# An antibody Fv against a Microbacteriaceae histidine phosphatase family protein

The starting design was an antibody Fv that sat against a histidine phosphatase family protein from Microbacteriaceae.

Target: MSRTLHIMRHAKSDWSTGEPDHERPLNGRGRKDALAAGRYLASFGRSIDRVLSSSSTRTRETWARVEQEGVSANSIEFLDAIYEASTASALRLLREVPNDAQSVLWLGHFPTVEDLVFTLGQPDDNPAWQRISEKYPTSAIATLEFDGEWSILARESCQLIDFVIPRG

Starting design: VH: QVQLQQSGPELVRPGVSVKISCKGSGYSFTFKGVHWVKQSHAESLEWIGVIIYNFRFTNYNQKFKDKATMTVDISSSTAYLELARLTSEDSAIYYCARGIGPFRIFDYWGQGTLVTVSS VL: DIVMTQTPKFLLVSAGDKVTITCKASQSIEGMVTWYQQKPGQSPKLLIYYASNRHAGVPDRFTGSGYGTDFTFTISTVQAEDLAVYFCQQGDELPHTFGGGTKVEIK

Here is the predicted structure of the unmutated complex.
Amino acid sequence: MSRTLHIMRHAKSDWSTGEPDHERPLNGRGRKDALAAGRYLASFGRSIDRVLSSSSTRTRETWARVEQEGVSANSIEFLDAIYEASTASALRLLREVPNDAQSVLWLGHFPTVEDLVFTLGQPDDNPAWQRISEKYPTSAIATLEFDGEWSILARESCQLIDFVIPRG
Amino acid sequence: QVQLQQSGPELVRPGVSVKISCKGSGYSFTFKGVHWVKQSHAESLEWIGVIIYNFRFTNYNQKFKDKATMTVDISSSTAYLELARLTSEDSAIYYCARGIGPFRIFDYWGQGTLVTVSS
Amino acid sequence: DIVMTQTPKFLLVSAGDKVTITCKASQSIEGMVTWYQQKPGQSPKLLIYYASNRHAGVPDRFTGSGYGTDFTFTISTVQAEDLAVYFCQQGDELPHTFGGGTKVEIK
């Protein structure tokens, strides 16, 4: 039984608004790129069973644009715990996902999104590893797959399937 | 507990090579980037390079390409920096550091290894 | 290589003063600046990453801001224990590069 984990960094944010960091919104480029990310996620032809998102404005706005492109979710959580999650706390949250979920989107922040991919993924000859090693930019999505329950997530428990940098 | 333990001080003559070790513990050493940084004076930090063993990624600062060689011994979770043909310009403290996500933010540093090149 | 120009090189301040340190990158690095503290005889320690995020355990008096090329690091009310050299570092592209450092002394 294969399960899918999408690990996404929020789209590009606006640094000119004077808002506190948690409230900083997307900029125009970020809004376009989030729509492109939605088109990529929609191409999987299924809803996402569970979205685990940071509670920040930029992650909420990223999800709104993804949803606008026809991606639906059975459950959406906006969690303060994800906003400043360490890799360890991120893994704990992911291991608690109910086993009736087959697909999860983690929508969060650098550096944790990159560290999660390098923790969970098995090293192999996939050229995406070189690209991720160079940069994990805004809107980027790594797609991982694994067999078994969410509670087994550990170092090297997943296969890296794809890494995309959607641009609108 | 994440720890990076470096080998002790080196006092060497010009023209020789030195090999500095950095032993990682408390984490999966070969999955994180091991970075090397030179501090020649209090206000001078220079990035030498990075090695991520399990992901087959190695990158050297061009300034150090002909000076430095980075290797990893996976059985001992130890990274090495070899400095060749030492001159007085190589006298410095050399640090290893771990990257958050493999490359960009150095969250744990070794204690440093003083290399002194004397005539 | 991206040049990080850090100013000032030296600050002599009193406890309770505000300290402001700037770094300017020779090209946009978005928010990819990191700030380190190096106390005498110690290795550098991470304070601020991605321009404004405090590392775990870092007191609230340490803040960072900026985007693109201009970055600011602030100690709102400096304490005696904050005597150190502070460095910025860009993490946007290889080779990673550091600012020249700012020595903060407390009188």

Binder residues are marked HC (heavy chain) or LC (light chain), and unmarked residues belong to the target. Numbering runs sequentially along each chain. Nothing here was made or assayed, so all structures and binding effects are predictions.

HC F55, P102 and F103 gathered around the target's F118, while HC R104 lay against F110 and formed a salt bridge with E114. LC M32 also rested on F110, and LC D92 paired with K135. Each new design was compared with the baseline, the best design up to that point.

## The surface around the target's F118

With HC N54L, the binder was expected to bind more tightly. This CDR-H2 position only grazed P123 and E156 before and after, so direct contacts explained little. Elsewhere, HC R104 gained packing against E114, and LC E93 a salt bridge to K135. The swap was kept.

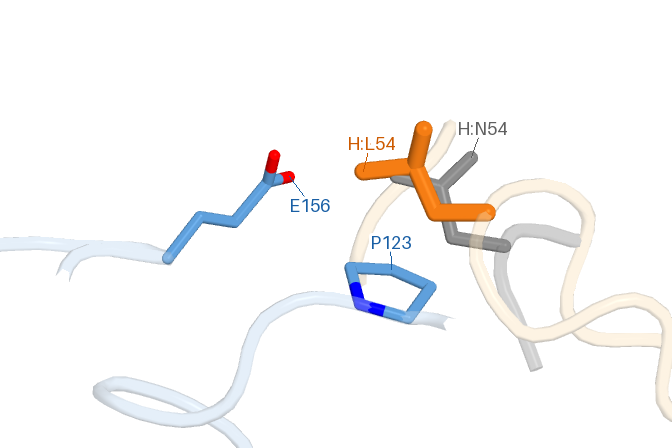
HC N54L is shown near P123 and E156, with the old side chain gray, the new one orange and target residues blue, as in all close-ups. Each close-up shows one of several predicted models, with close polar atoms joined by dashes; the text goes by what most predictions agree on, which may be fewer bonds.

Following HC P102V and LC G91V, the target was predicted to be bound better than by the baseline. In CDR-H3, valine kept proline's contact with F118, added E114 and D115, and made a backbone hydrogen bond to D115, plausibly through the amide hydrogen that proline lacks. LC 91 had no steady contact either way. HC T58 and N59 gained hydrogen bonds to Q130, the latter also to S133, while HC R104 lost some packing. Both swaps were carried forward, their separate effects unknown.

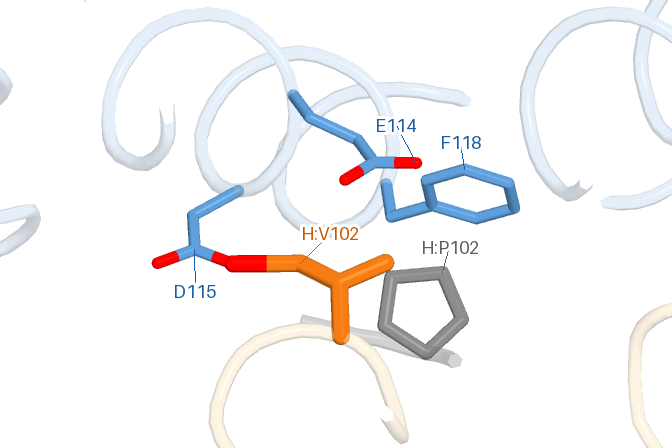
HC P102V is shown with E114, D115 and F118.

After HC F57L and LC G31K, the binder was predicted to grip the target more tightly. Leucine in CDR-H2 retained F118 and Q130 and traded S133 for W129, perhaps fitting this aromatic patch better than a flat ring. The CDR-L1 lysine merely brushed F110 and P111, where glycine had made no steady contact. The pair entered the baseline together.

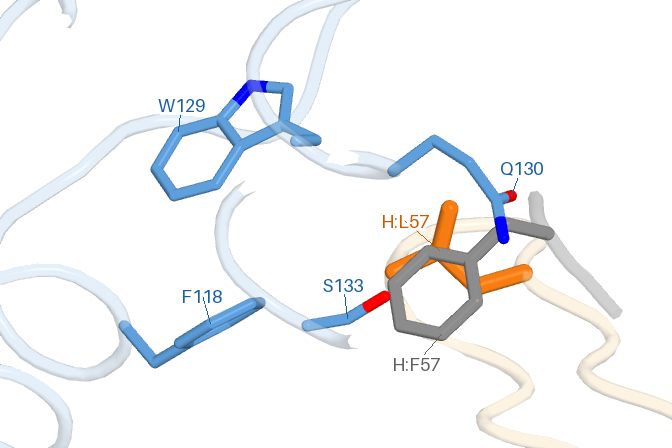
HC F57L is shown with F118, W129, Q130 and S133.

With HC F103L, the modelled complex stayed about as stable as before. This CDR-H3 side chain shifted from F118 to S133, and HC V102 lost packing on E114 and D115, while LC Y67 gained a hydrogen bond to R24. The ring seemed dispensable, but the baseline was left unchanged.

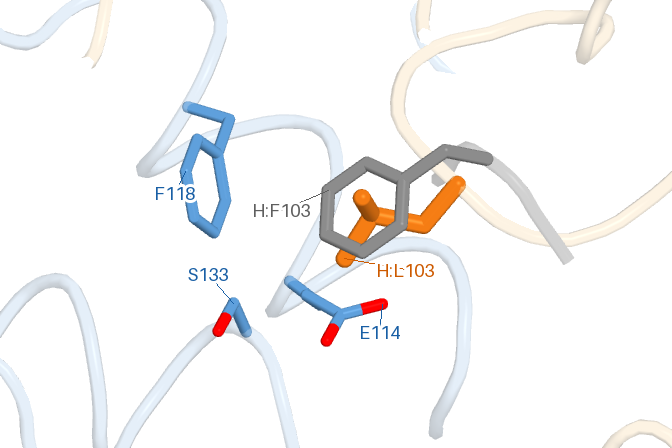
HC F103L is shown with E114, F118 and S133.

## The heavy-chain loops and neighbouring CDR-L3

With HC F31D and HC F55L, the binder might well bind far less avidly, by prediction. HC F31 in CDR-H1 had rested on R155, and HC F55 in CDR-H2 had spanned F118, P123 and W129. No reliable pose emerged afterwards. Leucine may have covered that hydrophobic patch poorly, though aspartate could also have contributed. The pair was dropped.

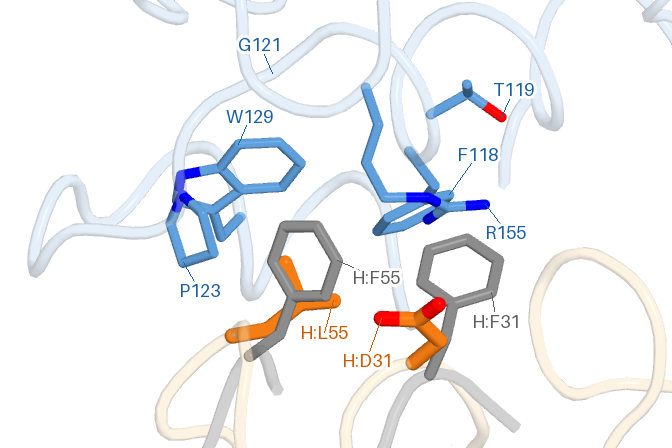
HC F55L and F31D are shown near F118, P123, W129 and R155.

With HC N59S and LC D92Y, the binder was expected to bind less tightly. The shorter serine kept the hydrogen bond to Q130 but lost the one to S133. In CDR-L3, tyrosine lay against K135 without aspartate's salt bridge. Either polar loss could have mattered, and neither swap was kept.

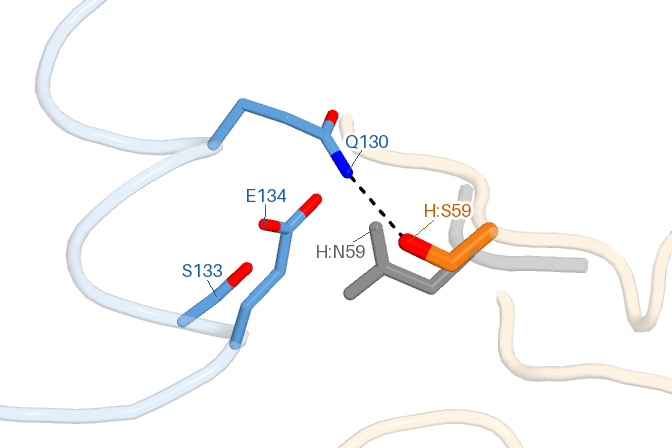
HC N59S is shown with Q130, S133 and E134.

Following HC L57R and HC G101S, the target was predicted to be bound far worse than by the baseline, and the pose became too uncertain to read. Arginine brought a charge to where leucine had nestled against F118, W129 and Q130. Serine added a side chain to a CDR-H3 glycine that had skimmed D115. Either might have disrupted the fit, and both were discarded.

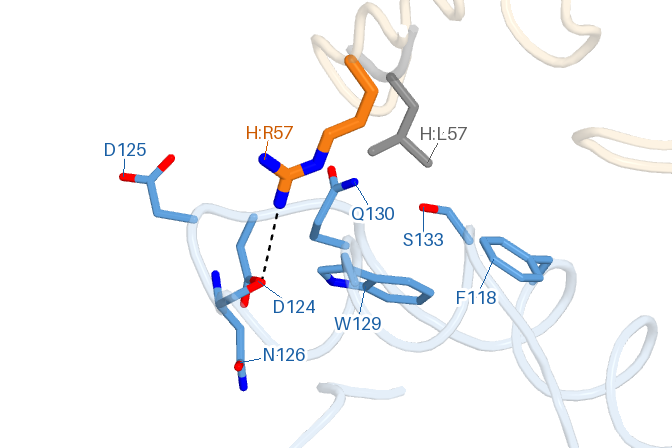
HC L57R is shown near F118, D125, W129 and Q130.

After HC F55W and HC R104V, the binder was predicted to hold the target less tightly. Tryptophan covered F118, P123 and W129, as phenylalanine had. Valine still touched F110 but lost arginine's salt bridge to E114 and hydrogen bond to the E134 backbone. Those losses were the likelier cause, although the swaps were not separated. Neither was retained.

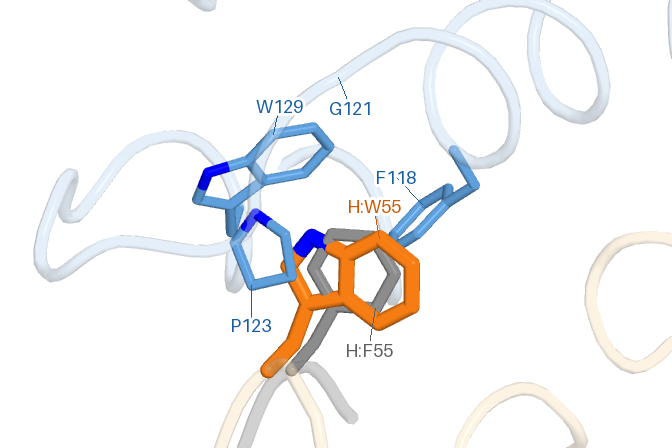
HC F55W is shown with F118, G121, P123 and W129.

Owing to HC L57G and HC G101E, the modelled complex weakened greatly, leaving no trustworthy pose. Glycine removed the side chain that had met F118, W129 and Q130, and glutamate placed a negative charge near the acidic D115. Both were plausible liabilities, and the baseline stood.

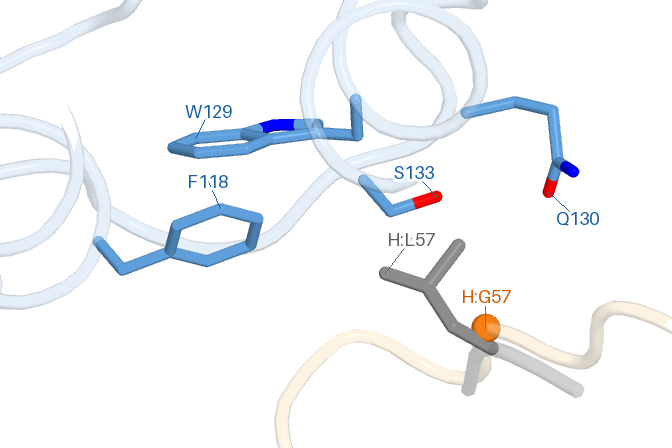
HC L57G is shown with F118, W129, Q130 and S133.

With HC F31E, the predictions suggested that the binder might well bind more avidly. The contacts did not explain this: packing on R155 disappeared, glutamate sat near the like-charged E156, and HC V102 lost its contact with E114. The swap was kept. Its tolerance of an acid here cast more suspicion on HC F55L in the earlier pair with HC F31D.

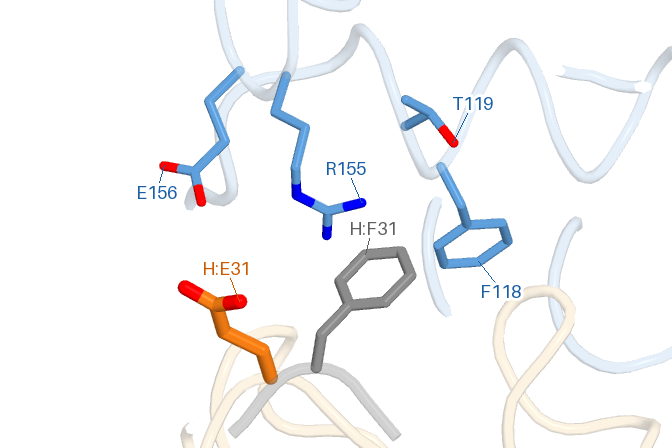
HC F31E is shown near R155 and E156.

## The light-chain edge and adjoining heavy-chain loops

With LC E93S, the binder was expected to bind about as tightly. The CDR-L3 glutamate's salt bridge to K135 gave way to a faint touch. It may have been redundant, since LC D92 already paired with that lysine. The swap was not adopted.

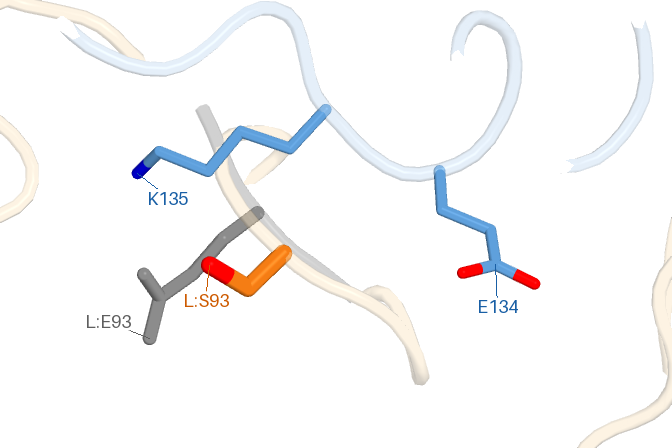
LC E93S is shown with E134 and K135.

Following LC E30N and LC K31L, the target was predicted to be bound worse than by the baseline. The CDR-L1 glutamate had paired with R9 and packed on W15, whereas neutral asparagine scarcely reached either. Leucine lost lysine's slight contact with P111. The missing charge pair was the more obvious suspect, and both swaps were dropped.

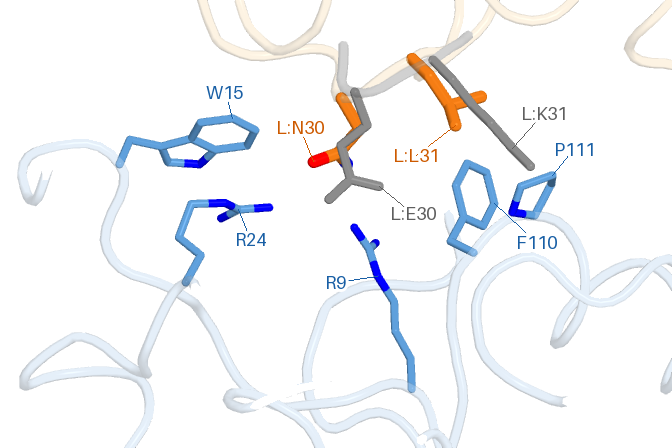
LC E30N and K31L are shown near R9, W15, F110 and P111.

After LC E30D and LC E93S, the binder was predicted to hold the target about as tightly as the baseline. Aspartate preserved the R9 salt bridge and W15 packing, suggesting that charge mattered more than length, while serine again gave up the bridge to K135. LC S28 gained a hydrogen bond to W15, and LC Y67 lost D21. The baseline remained.

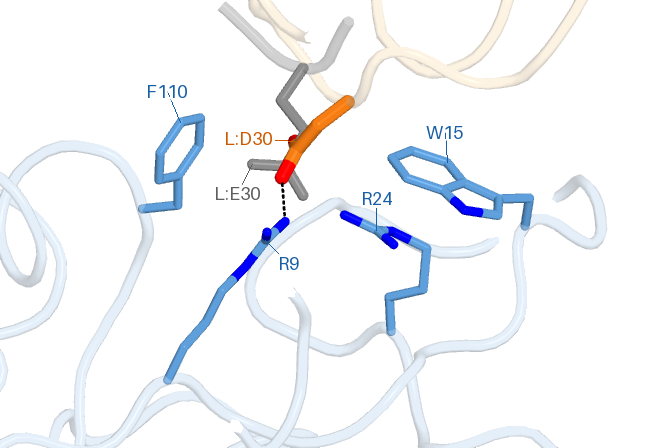
LC E30D is shown with R9, W15, R24 and F110.

Owing to HC L57F and LC M32I, the modelled complex weakened. The restored phenylalanine touched S133 instead of F118, and isoleucine in CDR-L1 kept F110 but lost methionine's reach to P111. LC Y50 picked up F110, while LC S28 lost W15 and LC Y67 lost D21. The result fitted a preference for leucine at HC 57 without proving it. Both swaps were set aside.

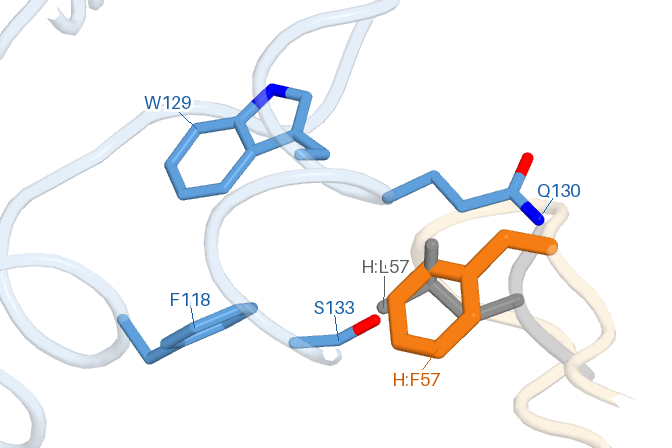
HC L57F is shown with F118, W129, Q130 and S133.

With HC G101N and LC D92W, the binder might well bind less avidly, as modelled. Asparagine only skimmed D115, as glycine had. Tryptophan lay on F110, giving up the K135 salt bridge, and HC T58 lost its backbone hydrogen bond to Q130. Aromatic packing again seemed a poor substitute for the acid at LC 92, though the partner swap clouded that reading. Neither was kept.

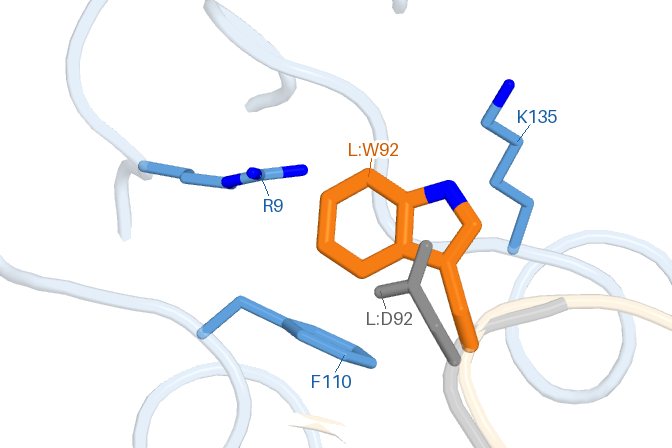
LC D92W is shown with R9, F110 and K135.

With LC L94I, the binder was expected to bind less tightly. Both CDR-L3 side chains packed on E134, so local contacts offered no explanation, although LC Y67 lost its hydrogen bond to D21. Branching closer to the backbone may have shifted the loop. Leucine stayed.

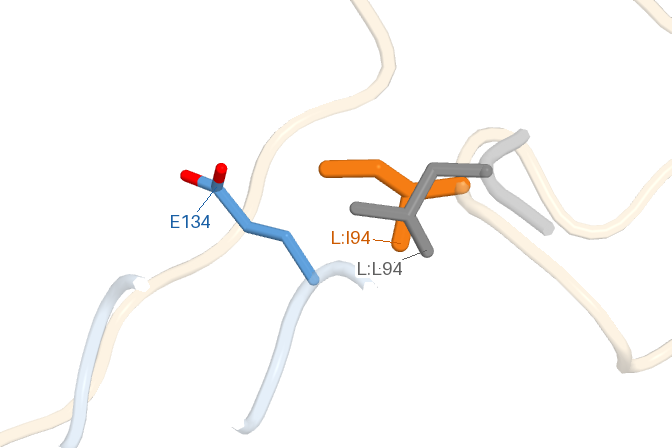
LC L94I is shown with E134.

## The whole interface

The best design combined HC F31E, N54L, F57L and P102V with LC G31K and G91V, and was predicted to bind far better than the start.

Final design: VH: QVQLQQSGPELVRPGVSVKISCKGSGYSFTEKGVHWVKQSHAESLEWIGVIIYLFRLTNYNQKFKDKATMTVDISSSTAYLELARLTSEDSAIYYCARGIGVFRIFDYWGQGTLVTVSS VL: DIVMTQTPKFLLVSAGDKVTITCKASQSIEKMVTWYQQKPGQSPKLLIYYASNRHAGVPDRFTGSGYGTDFTFTISTVQAEDLAVYFCQQVDELPHTFGGGTKVEIK

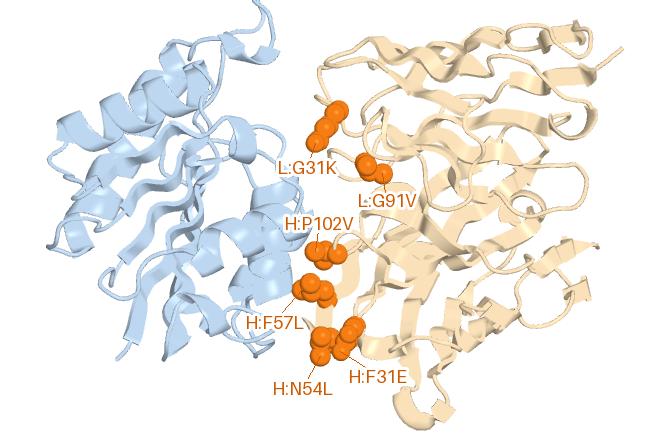
The final complex is shown with the target pale blue, the binder pale orange and side chains that differ from the start as orange spheres.

The predictions favored hydrophobic cover over F118, P123 and W129, supplied by an aromatic ring at HC 55, leucines at HC 54 and 57, and valine at HC 102. HC 103 accepted phenylalanine or leucine, while LC M32 covered F110 and P111. Around this core, they favored arginine at HC 104 for E114, asparagine at HC 59 for Q130 and S133, aspartate at LC 92 for K135, and either acid at LC 30 for R9. The charge at LC 93 was optional.

Single swaps supported glutamate over phenylalanine at HC 31 and leucine over isoleucine at LC 94. The other cautions rested on paired swaps: the predictions disfavored shrinking HC 55, putting arginine or glycine at HC 57, replacing HC G101, and giving up the salt bridges of HC R104, LC E30 or LC D92.